Engineer: The starting design is a small helical binder with this sequence: SMSEEEKEQRVEQVFAEMLQDFFQEIREAREQSESPPSLEKIRQFLNMMMRFYEEFLEQAGKMSDEELEEELEDMREFFREQIERMLQ

Its target is a transcriptional repressor from Actinomycetota, possibly just one domain of it: MSRSNPRVLNTLERAGGFASAQEIYRLMQREGESIGLTTVYRSLQSLASEKIVDILRRDDGEAIFRLCGGAHHHHLVCKGCGDTVEIEGGEVEKWAKVIAEEYGFRDVGHTAEIFGLCEKC

This is the structural model for those sequences.
């Protein structure tokens, strides 16, 4: 883990949801951090490879990152602007557990993304 | 020292060179390789380059000449690494 990882991770934690590397970089710049965009990307890729952060892809291919907050993540994502709402997914969670047991998987997590257009789009 | 406009032109030139290099690498891989990168991987790579370009254009005027060149060089190296991973 690079020495930049803790600072990037802390910023991602304060963001509270999915953010692109560019958004994380801009937050760090506003906070007075002396860090380059390339270093932020390298840190986020490293954290994702270690499974410390989640990575998703927007329709245009842009990566967005979030702290792994638990075994399950449910999101409603606007395809137009990228707004992301974390949602409760009790029924999806129940279904996911049944499937995991059926195939003998342990220590499971899941995500569920619902893509659409928000009211602003 | 460079003006803000000159710094932005420098950024534009570096990215144009990187884009040319990228497509040359892809073409060579297709001519030599059994498994060229997927269109999805290419799209993801280009999106990343576009995001870097947008941010470098915005930040260029806020950097000294030396800082800008250091950041551009680090970014070029990073993208070379990403191309190598993609073509592996």

How does the binder sit?

Analyst: It uses its second and third helices. All structures and outcomes here are computational predictions about the interface, not measurements. In the middle, binder M48, F52 and F78 cover a patch formed by target L37, T38 and Y41. On one side, binder R43, N47 and R51 engage the target's acidic turn, D59 to E62, while binder Q44 rests against target R57. On the other, binder E55 and E58 pair with target R26. From the third helix, D74 and E81 pair with target R42, and Q82 hydrogen-bonds to target Q45.

Engineer: Take that as the parent sequence, our best so far. Is the binder improved by Q to W at position 44 and F to H at position 52?

Analyst: It appears not; predicted binding worsens. W44 still lies against target R57, and H52 keeps the central contacts, adding a hydrogen bond to target T38. But binder R43, N47 and R51 lose polar links to the acidic turn. Either replacement could be responsible.

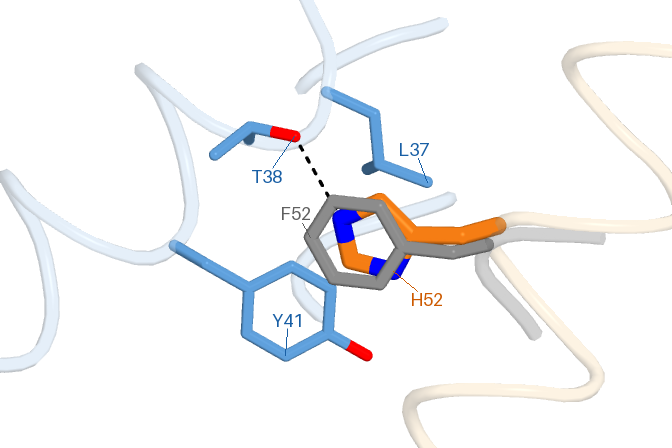
F to H at position 52 beside target L37, T38 and Y41, with the old side chain gray, the new one orange and target residues blue. These views use one predicted model apiece and draw its polar contacts as dashes; the discussion ignores those that don't recur across predictions.

Engineer: Is the candidate with Q to E at position 44 and Q to A at position 82 predicted to be the better binder?

Analyst: No, predicted worse. E44 leaves target R57 for G61, and binder R43 and N47 lose contacts with the turn, which may dislike another negative charge nearby. Alanine at 82 also gives up the hydrogen bond to target Q45.

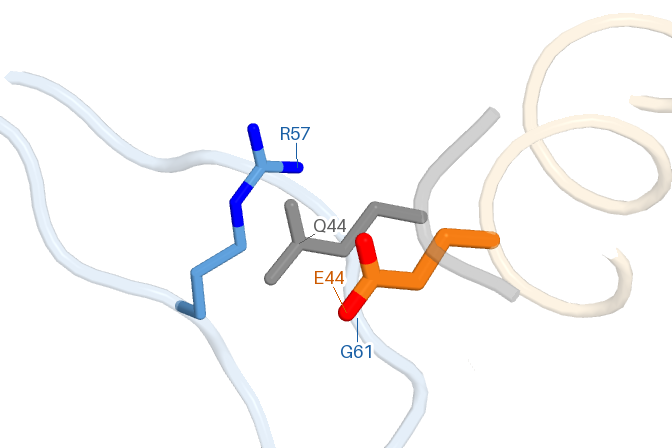
Q to E at position 44, with target R57 and G61.

Engineer: Do E to N at position 71 and E to M at position 77 make the association less stable?

Analyst: Yes, much less stable in the prediction. Binder E71 only grazes target G36 and L37, and N71 loses that touch. Position 77 stays marginal to target R42, while binder F78 loses contact with target Q45. These small changes don't explain so large a drop.

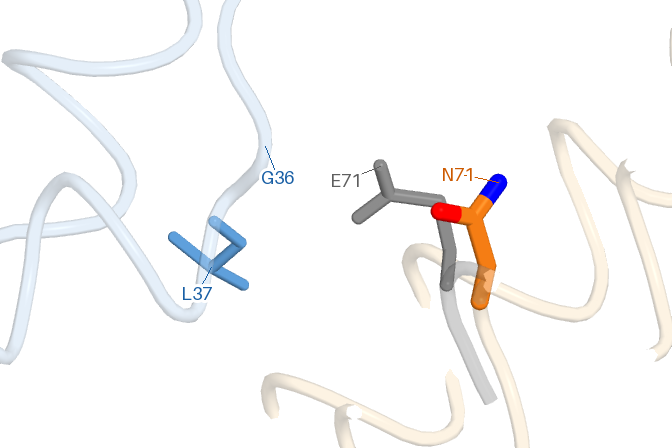
E to N at position 71, with target G36 and L37.

Engineer: Characterise the outcome of Q to N at position 44 with R to A at position 85.

Analyst: Improved predicted binding, so this becomes the parent sequence. N44 keeps the contact with target R57, A85 gives up a faint one with target Q45, and binder R43 gains contact with target G61. The shorter amide may let the turn settle closer, though the two replacements aren't separated.

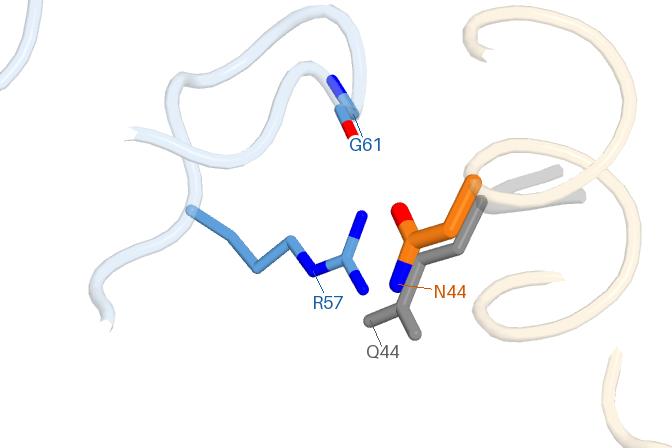
Q to N at position 44, with target R57 and G61.

Engineer: Is the binder improved by E to R at position 55 and F to L at position 78?

Analyst: It appears not; predicted binding worsens sharply, and no reliable arrangement emerges. In the parent, E55 hydrogen-bonds to target Q22 and pairs with R26, which an arginine would probably repel. F78 spans target T38, Y41, R42 and Q45, a lot of surface for leucine to cover.

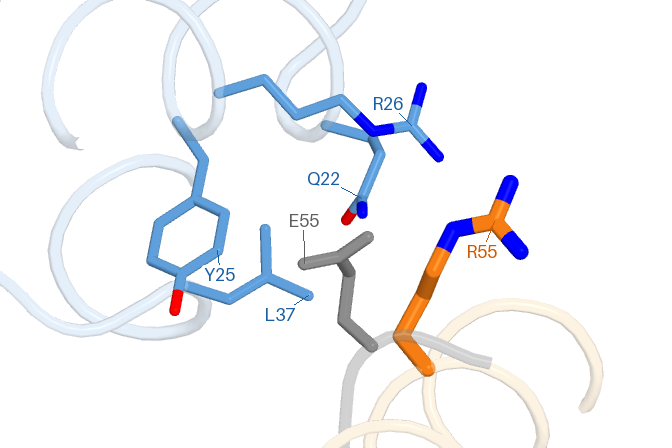
E to R at position 55, with target Q22, Y25, R26 and L37.

Engineer: Is the candidate with N to D at position 44 and F to Y at position 52 predicted to bind better?

Analyst: No, predicted far worse. D44 forms a salt bridge with target R57, and Y52 adds a hydrogen bond to target T38, but binder R43 loses its hold on target D59 through G61. The new polar bonds may not repay that loss or the cost of shedding water.

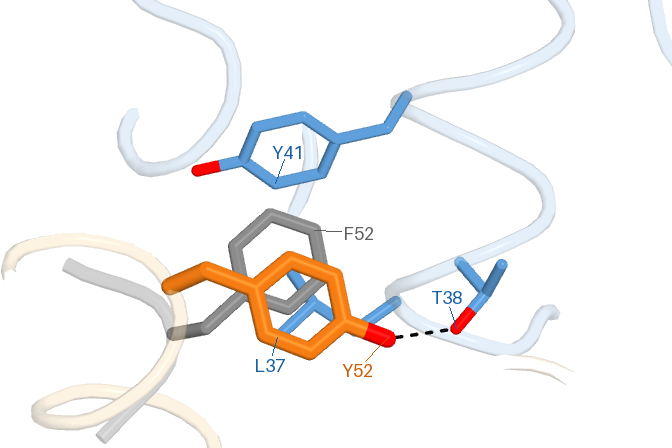
F to Y at position 52, with target L37, T38 and Y41.

Engineer: Do R to A at position 51, E to S at 55, Q to E at 59 and D to N at 74 destabilise the association?

Analyst: Yes, the modelled association is much less stable. A51 loses the salt bridges to target D60 and E62, S55 retains contact only with target Q22, and N74 cannot form the salt bridge to target R42. Binder E59 picks up target Q22, Y25 and R26, much as E55 does in the parent, but binder R43 comes off the turn.

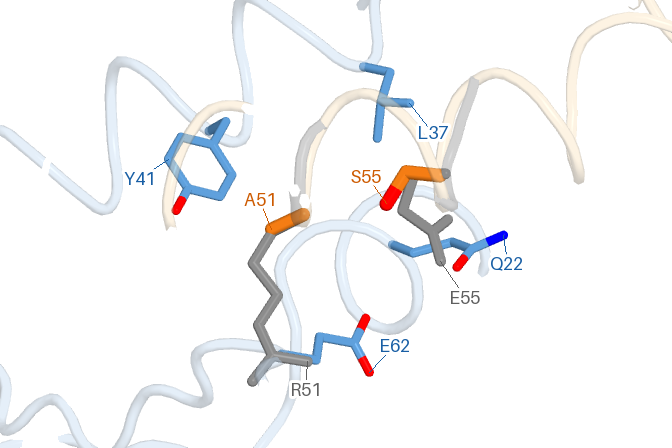
E to S at position 55 and R to A at 51, with target Q22, L37, Y41 and E62, and the old binder superimposed on the new pose.

Engineer: Characterise N to E at position 44, M to F at 48, Q to L at 59 and E to V at 81.

Analyst: Severely impaired predicted binding, with no trustworthy placement to inspect. A rigid ring at 48 might crowd target Y41 where methionine can flex, and E44 puts an acid near the acidic turn. V81 cannot pair with target R42, and L59 replaces a residue that only brushes target Y25. The cause remains open.

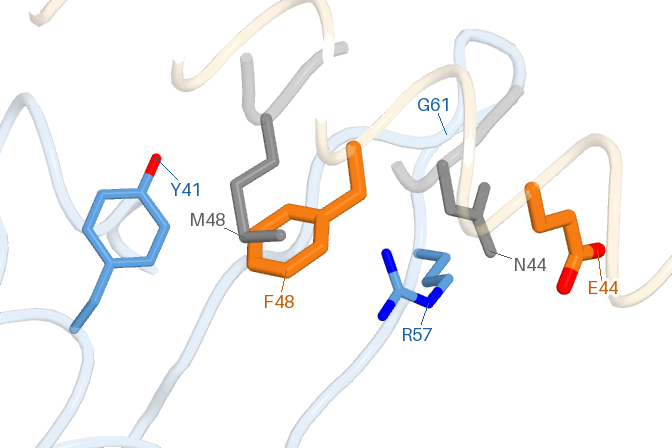
M to F at position 48 and N to E at 44, with target Y41, R57 and G61.

Engineer: Is the binder improved by R to Y at position 43 and R to F at position 51?

Analyst: It appears not; predicted binding falls steeply. Y43 hardly reaches target D60, F51 trades its salt bridges for contact with target Q22, and binder N47 loses the turn as well. Aromatic rings seem a poor substitute for positive charges facing these carboxylates.

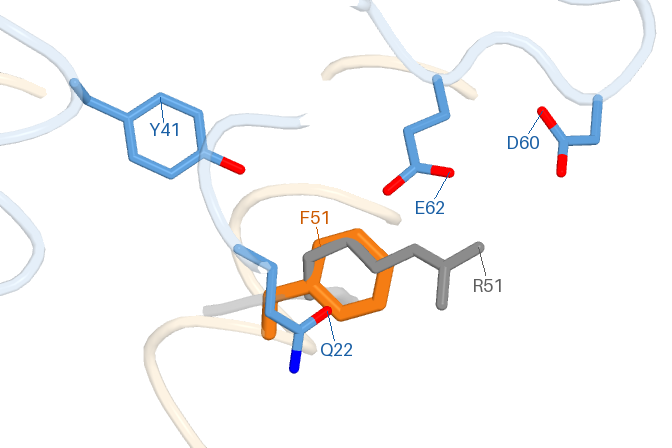
R to F at position 51, with target Q22, Y41, D60 and E62.

Engineer: Is the candidate with E to S at position 77 and E to H at position 81 predicted to be better?

Analyst: No, predicted comparable, and the parent sequence stays. Neither new side chain holds the target, so the salt bridge from binder E81 to target R42 disappears, while the backbone of binder D74 gains a hydrogen bond to R42. That salt bridge looks dispensable here.

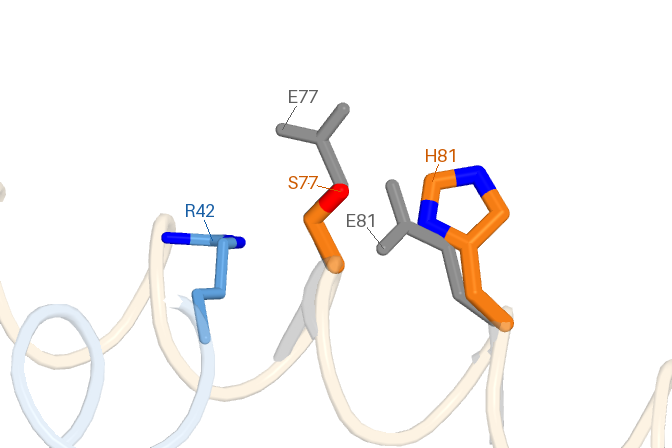
E to H at position 81 and E to S at 77, with target R42.

Engineer: Do R to Q at position 43 and E to A at position 77 make the association less stable?

Analyst: Yes, it is predicted to be less stable. Binder R43 hydrogen-bonds to the backbone of target D59 and lies along D60 and G61, whereas the shorter, neutral Q43 just skims D60. Position 77 remains peripheral, so 43 is the likelier cause.

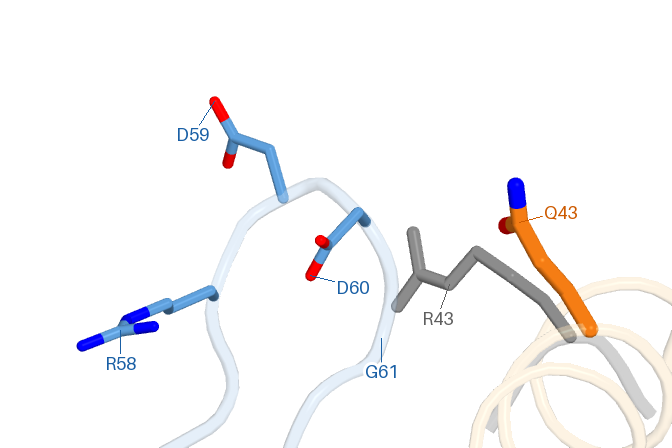
R to Q at position 43, with target R58, D59, D60 and G61.

Engineer: Characterise N to D at position 44, N to Y at 47, F to I at 52 and E to D at 81.

Analyst: Greatly impaired predicted binding. Y47 touches the turn but lacks asparagine's hydrogen bond to the target D60 backbone, and binder R43 and R51 lose links there too. I52 no longer reaches target T38, nor D81 target R42. D44 again pairs with target R57 without rescuing the candidate.

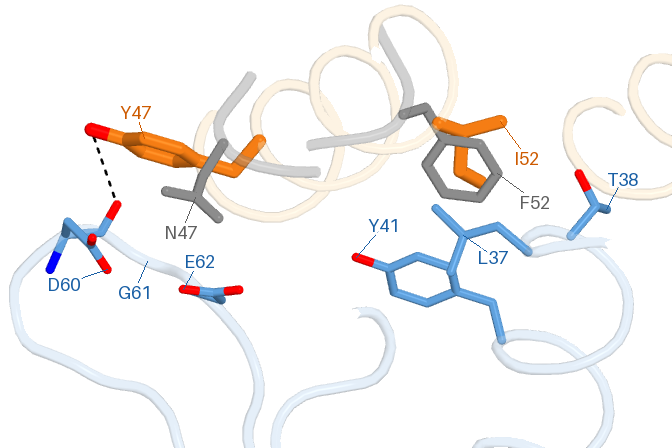
N to Y at position 47 and F to I at 52, with target L37, T38, Y41, D60, G61 and E62.

Engineer: Is the binder improved by N to E at position 44 and E to Q at position 55?

Analyst: It appears not; predicted binding is much worse. Q55 still lies against target Y25 and L37 but loses the R26 salt bridge and Q22 hydrogen bond, suggesting that shape without charge is insufficient. However, E44, still against target R57, may contribute, since binder R43 again leaves the turn.

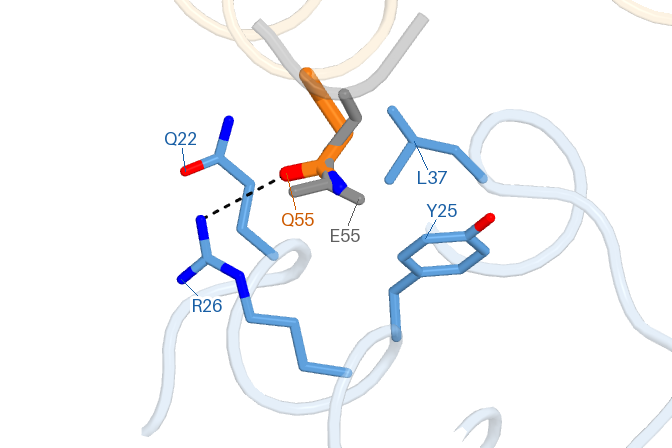
E to Q at position 55, with target Q22, Y25, R26 and L37.

Engineer: Is the candidate with E to A at position 71, M to K at 75, F to V at 78 and E to A at 81 predicted to be better?

Analyst: No, predicted far worse, and its position on the target is uncertain. Valine probably cannot fill the space of binder F78, and K75 brings a charge near target T38. The alanines remove the acids beside target G36 and R42, although losing E81 is tolerated in an earlier candidate.

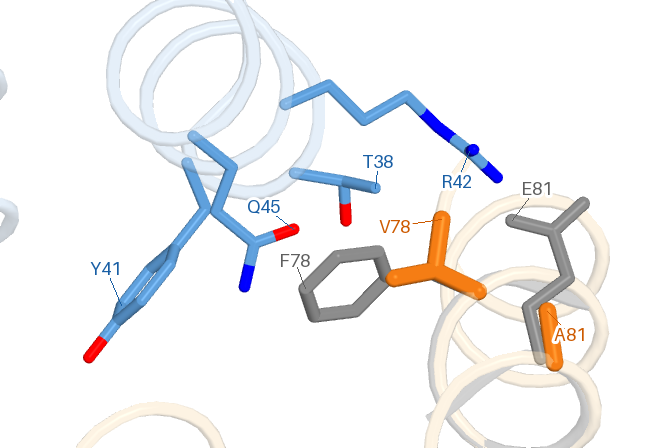
F to V at position 78 and E to A at 81, with target T38, Y41, R42 and Q45, and the candidate overlaid on the parent's pose.

Engineer: Do R to F at position 51 and E to F at position 54 destabilise the association?

Analyst: Yes, markedly so in the prediction. F51 meets target Q22 and L37 instead of pairing with D60 and E62, and binder R43 detaches from the turn. F54 loses even glutamate's slight touch on target Q22. The added hydrophobic surface apparently cannot replace the charge pairing.

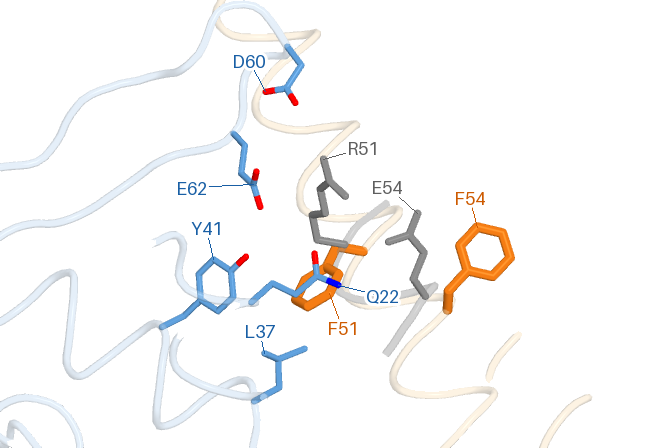
R to F at position 51 and E to F at 54, with target Q22, L37, Y41, D60 and E62.

Engineer: Characterise E to D at position 55 with F to M at position 78.

Analyst: Heavily impaired predicted binding, without a dependable model of the complex. Aspartate keeps the charge but may be too short to bridge target Q22 and R26. Methionine stays hydrophobic but lacks the flat ring that lies beside target Y41. Either could account for it.

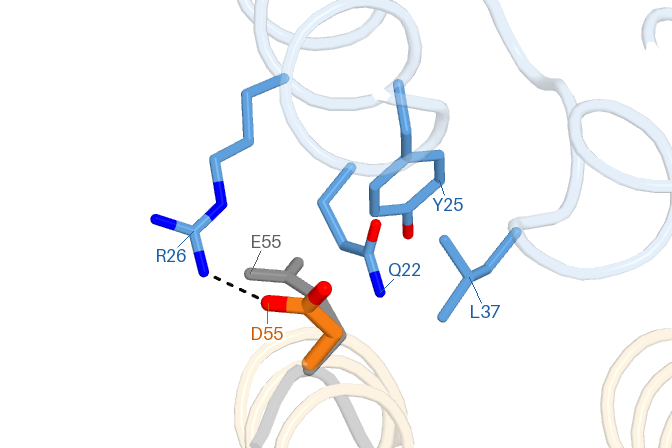
E to D at position 55, with target Q22, Y25, R26 and L37.

Engineer: Is the binder improved by F to M at position 52, F to L at 56, E to R at 73 and M to V at 75?

Analyst: It appears so; predicted binding improves, making this the parent sequence. M52 keeps target L37, T38 and Y41, and L56 reaches L37, which F56 does not steadily do. R73 stays off the target, and V75 only grazes target T38. Binder R51, E55 and E71 gain contacts with target Q22, R26 and G36 respectively, although binder D74 loses its salt bridge. The slimmer hydrophobic side chains may allow a closer fit, but no replacement is isolated.

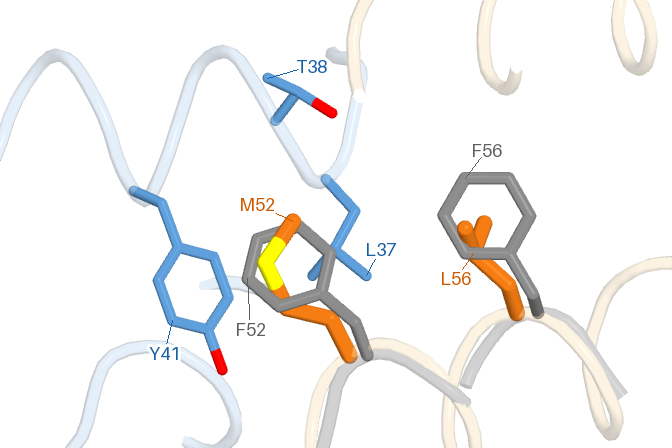
F to M at position 52 and F to L at 56, with target L37, T38 and Y41.

Engineer: Is the candidate with R to K at position 43, M to E at 52, E to W at 77 and E to Q at 81 predicted to be better?

Analyst: No, predicted far worse, with no convincing bound arrangement. E52 would put a charge against target L37 and Y41, a plausible cause. K43 keeps the positive charge near the turn but lacks arginine's broad hydrogen-bonding group. W77 and Q81 remove acids near target R42.

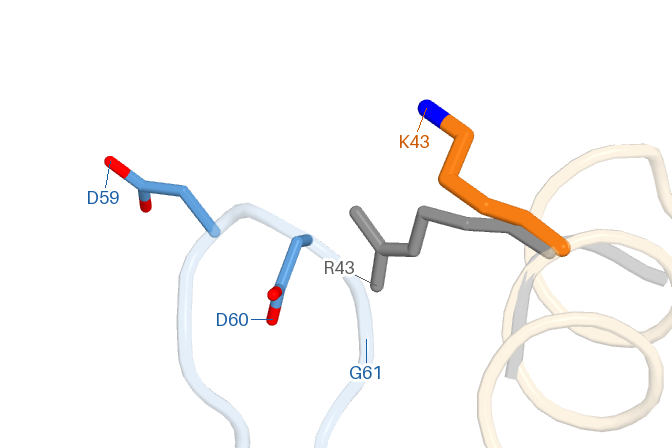
R to K at position 43, with target D59, D60 and G61, and the candidate overlaid on the parent's pose.

Engineer: Do R to S at position 43, M to S at 52, L to W at 56 and D to T at 74 make the association less stable?

Analyst: Yes, far less stable as modelled, and the binder cannot be placed reliably. The serines are probably too short to reach the target's turn or cover its central patch. W56 may crowd target L37, and T74 changes a neighbour of target T38.

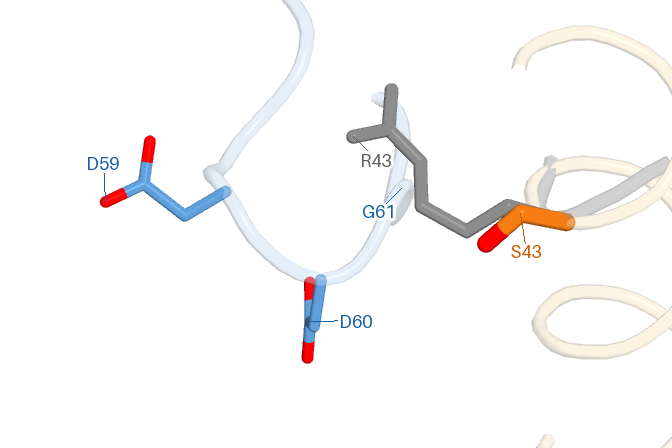
R to S at position 43, with target D59, D60 and G61, and the candidate overlaid on the parent's pose.

Engineer: Which design is best overall?

Analyst: The one carrying N44, M52, L56, R73, V75 and A85. It is predicted to bind better than the start, with a confidently modelled interface: SMSEEEKEQRVEQVFAEMLQDFFQEIREAREQSESPPSLEKIRNFLNMMMRMYEELLEQAGKMSDEELEEELRDVREFFREQIEAMLQ

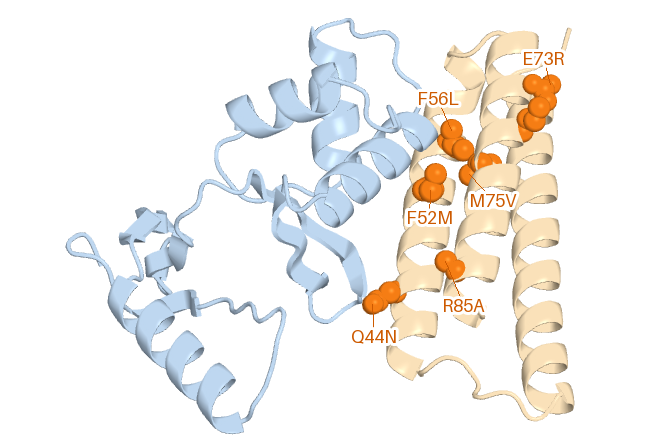
The whole final complex, with the target pale blue, the binder pale orange and side chains that differ from the start as orange spheres.

Engineer: What does this target want from a binder?

Analyst: The predictions favor a hydrophobic centre with specific polar partners around it, though replacements always come in groups, so individual roles are inferred. Binder M48, M52 and L56 cover target L37, T38 and Y41, and the ring of F78 extends that cover to R42 and Q45. The target's acidic turn suits arginines at binder positions 43 and 51, with asparagine at 47 and a small neutral amide at 44.

Binder position 55 favors glutamate, with the reach and charge to engage target Q22 and R26. Binder E71 looks worth keeping, since in the best design it hydrogen-bonds to target T38 and the backbone of L37 and T38, as does Q82 for its bond to target Q45. Positions 77 and 81 appear more forgiving.

The predictions argue against acids at 44, polar side chains at 52, anything smaller at 78, and new contacts that come at the cost of the binder's hold on the acidic turn.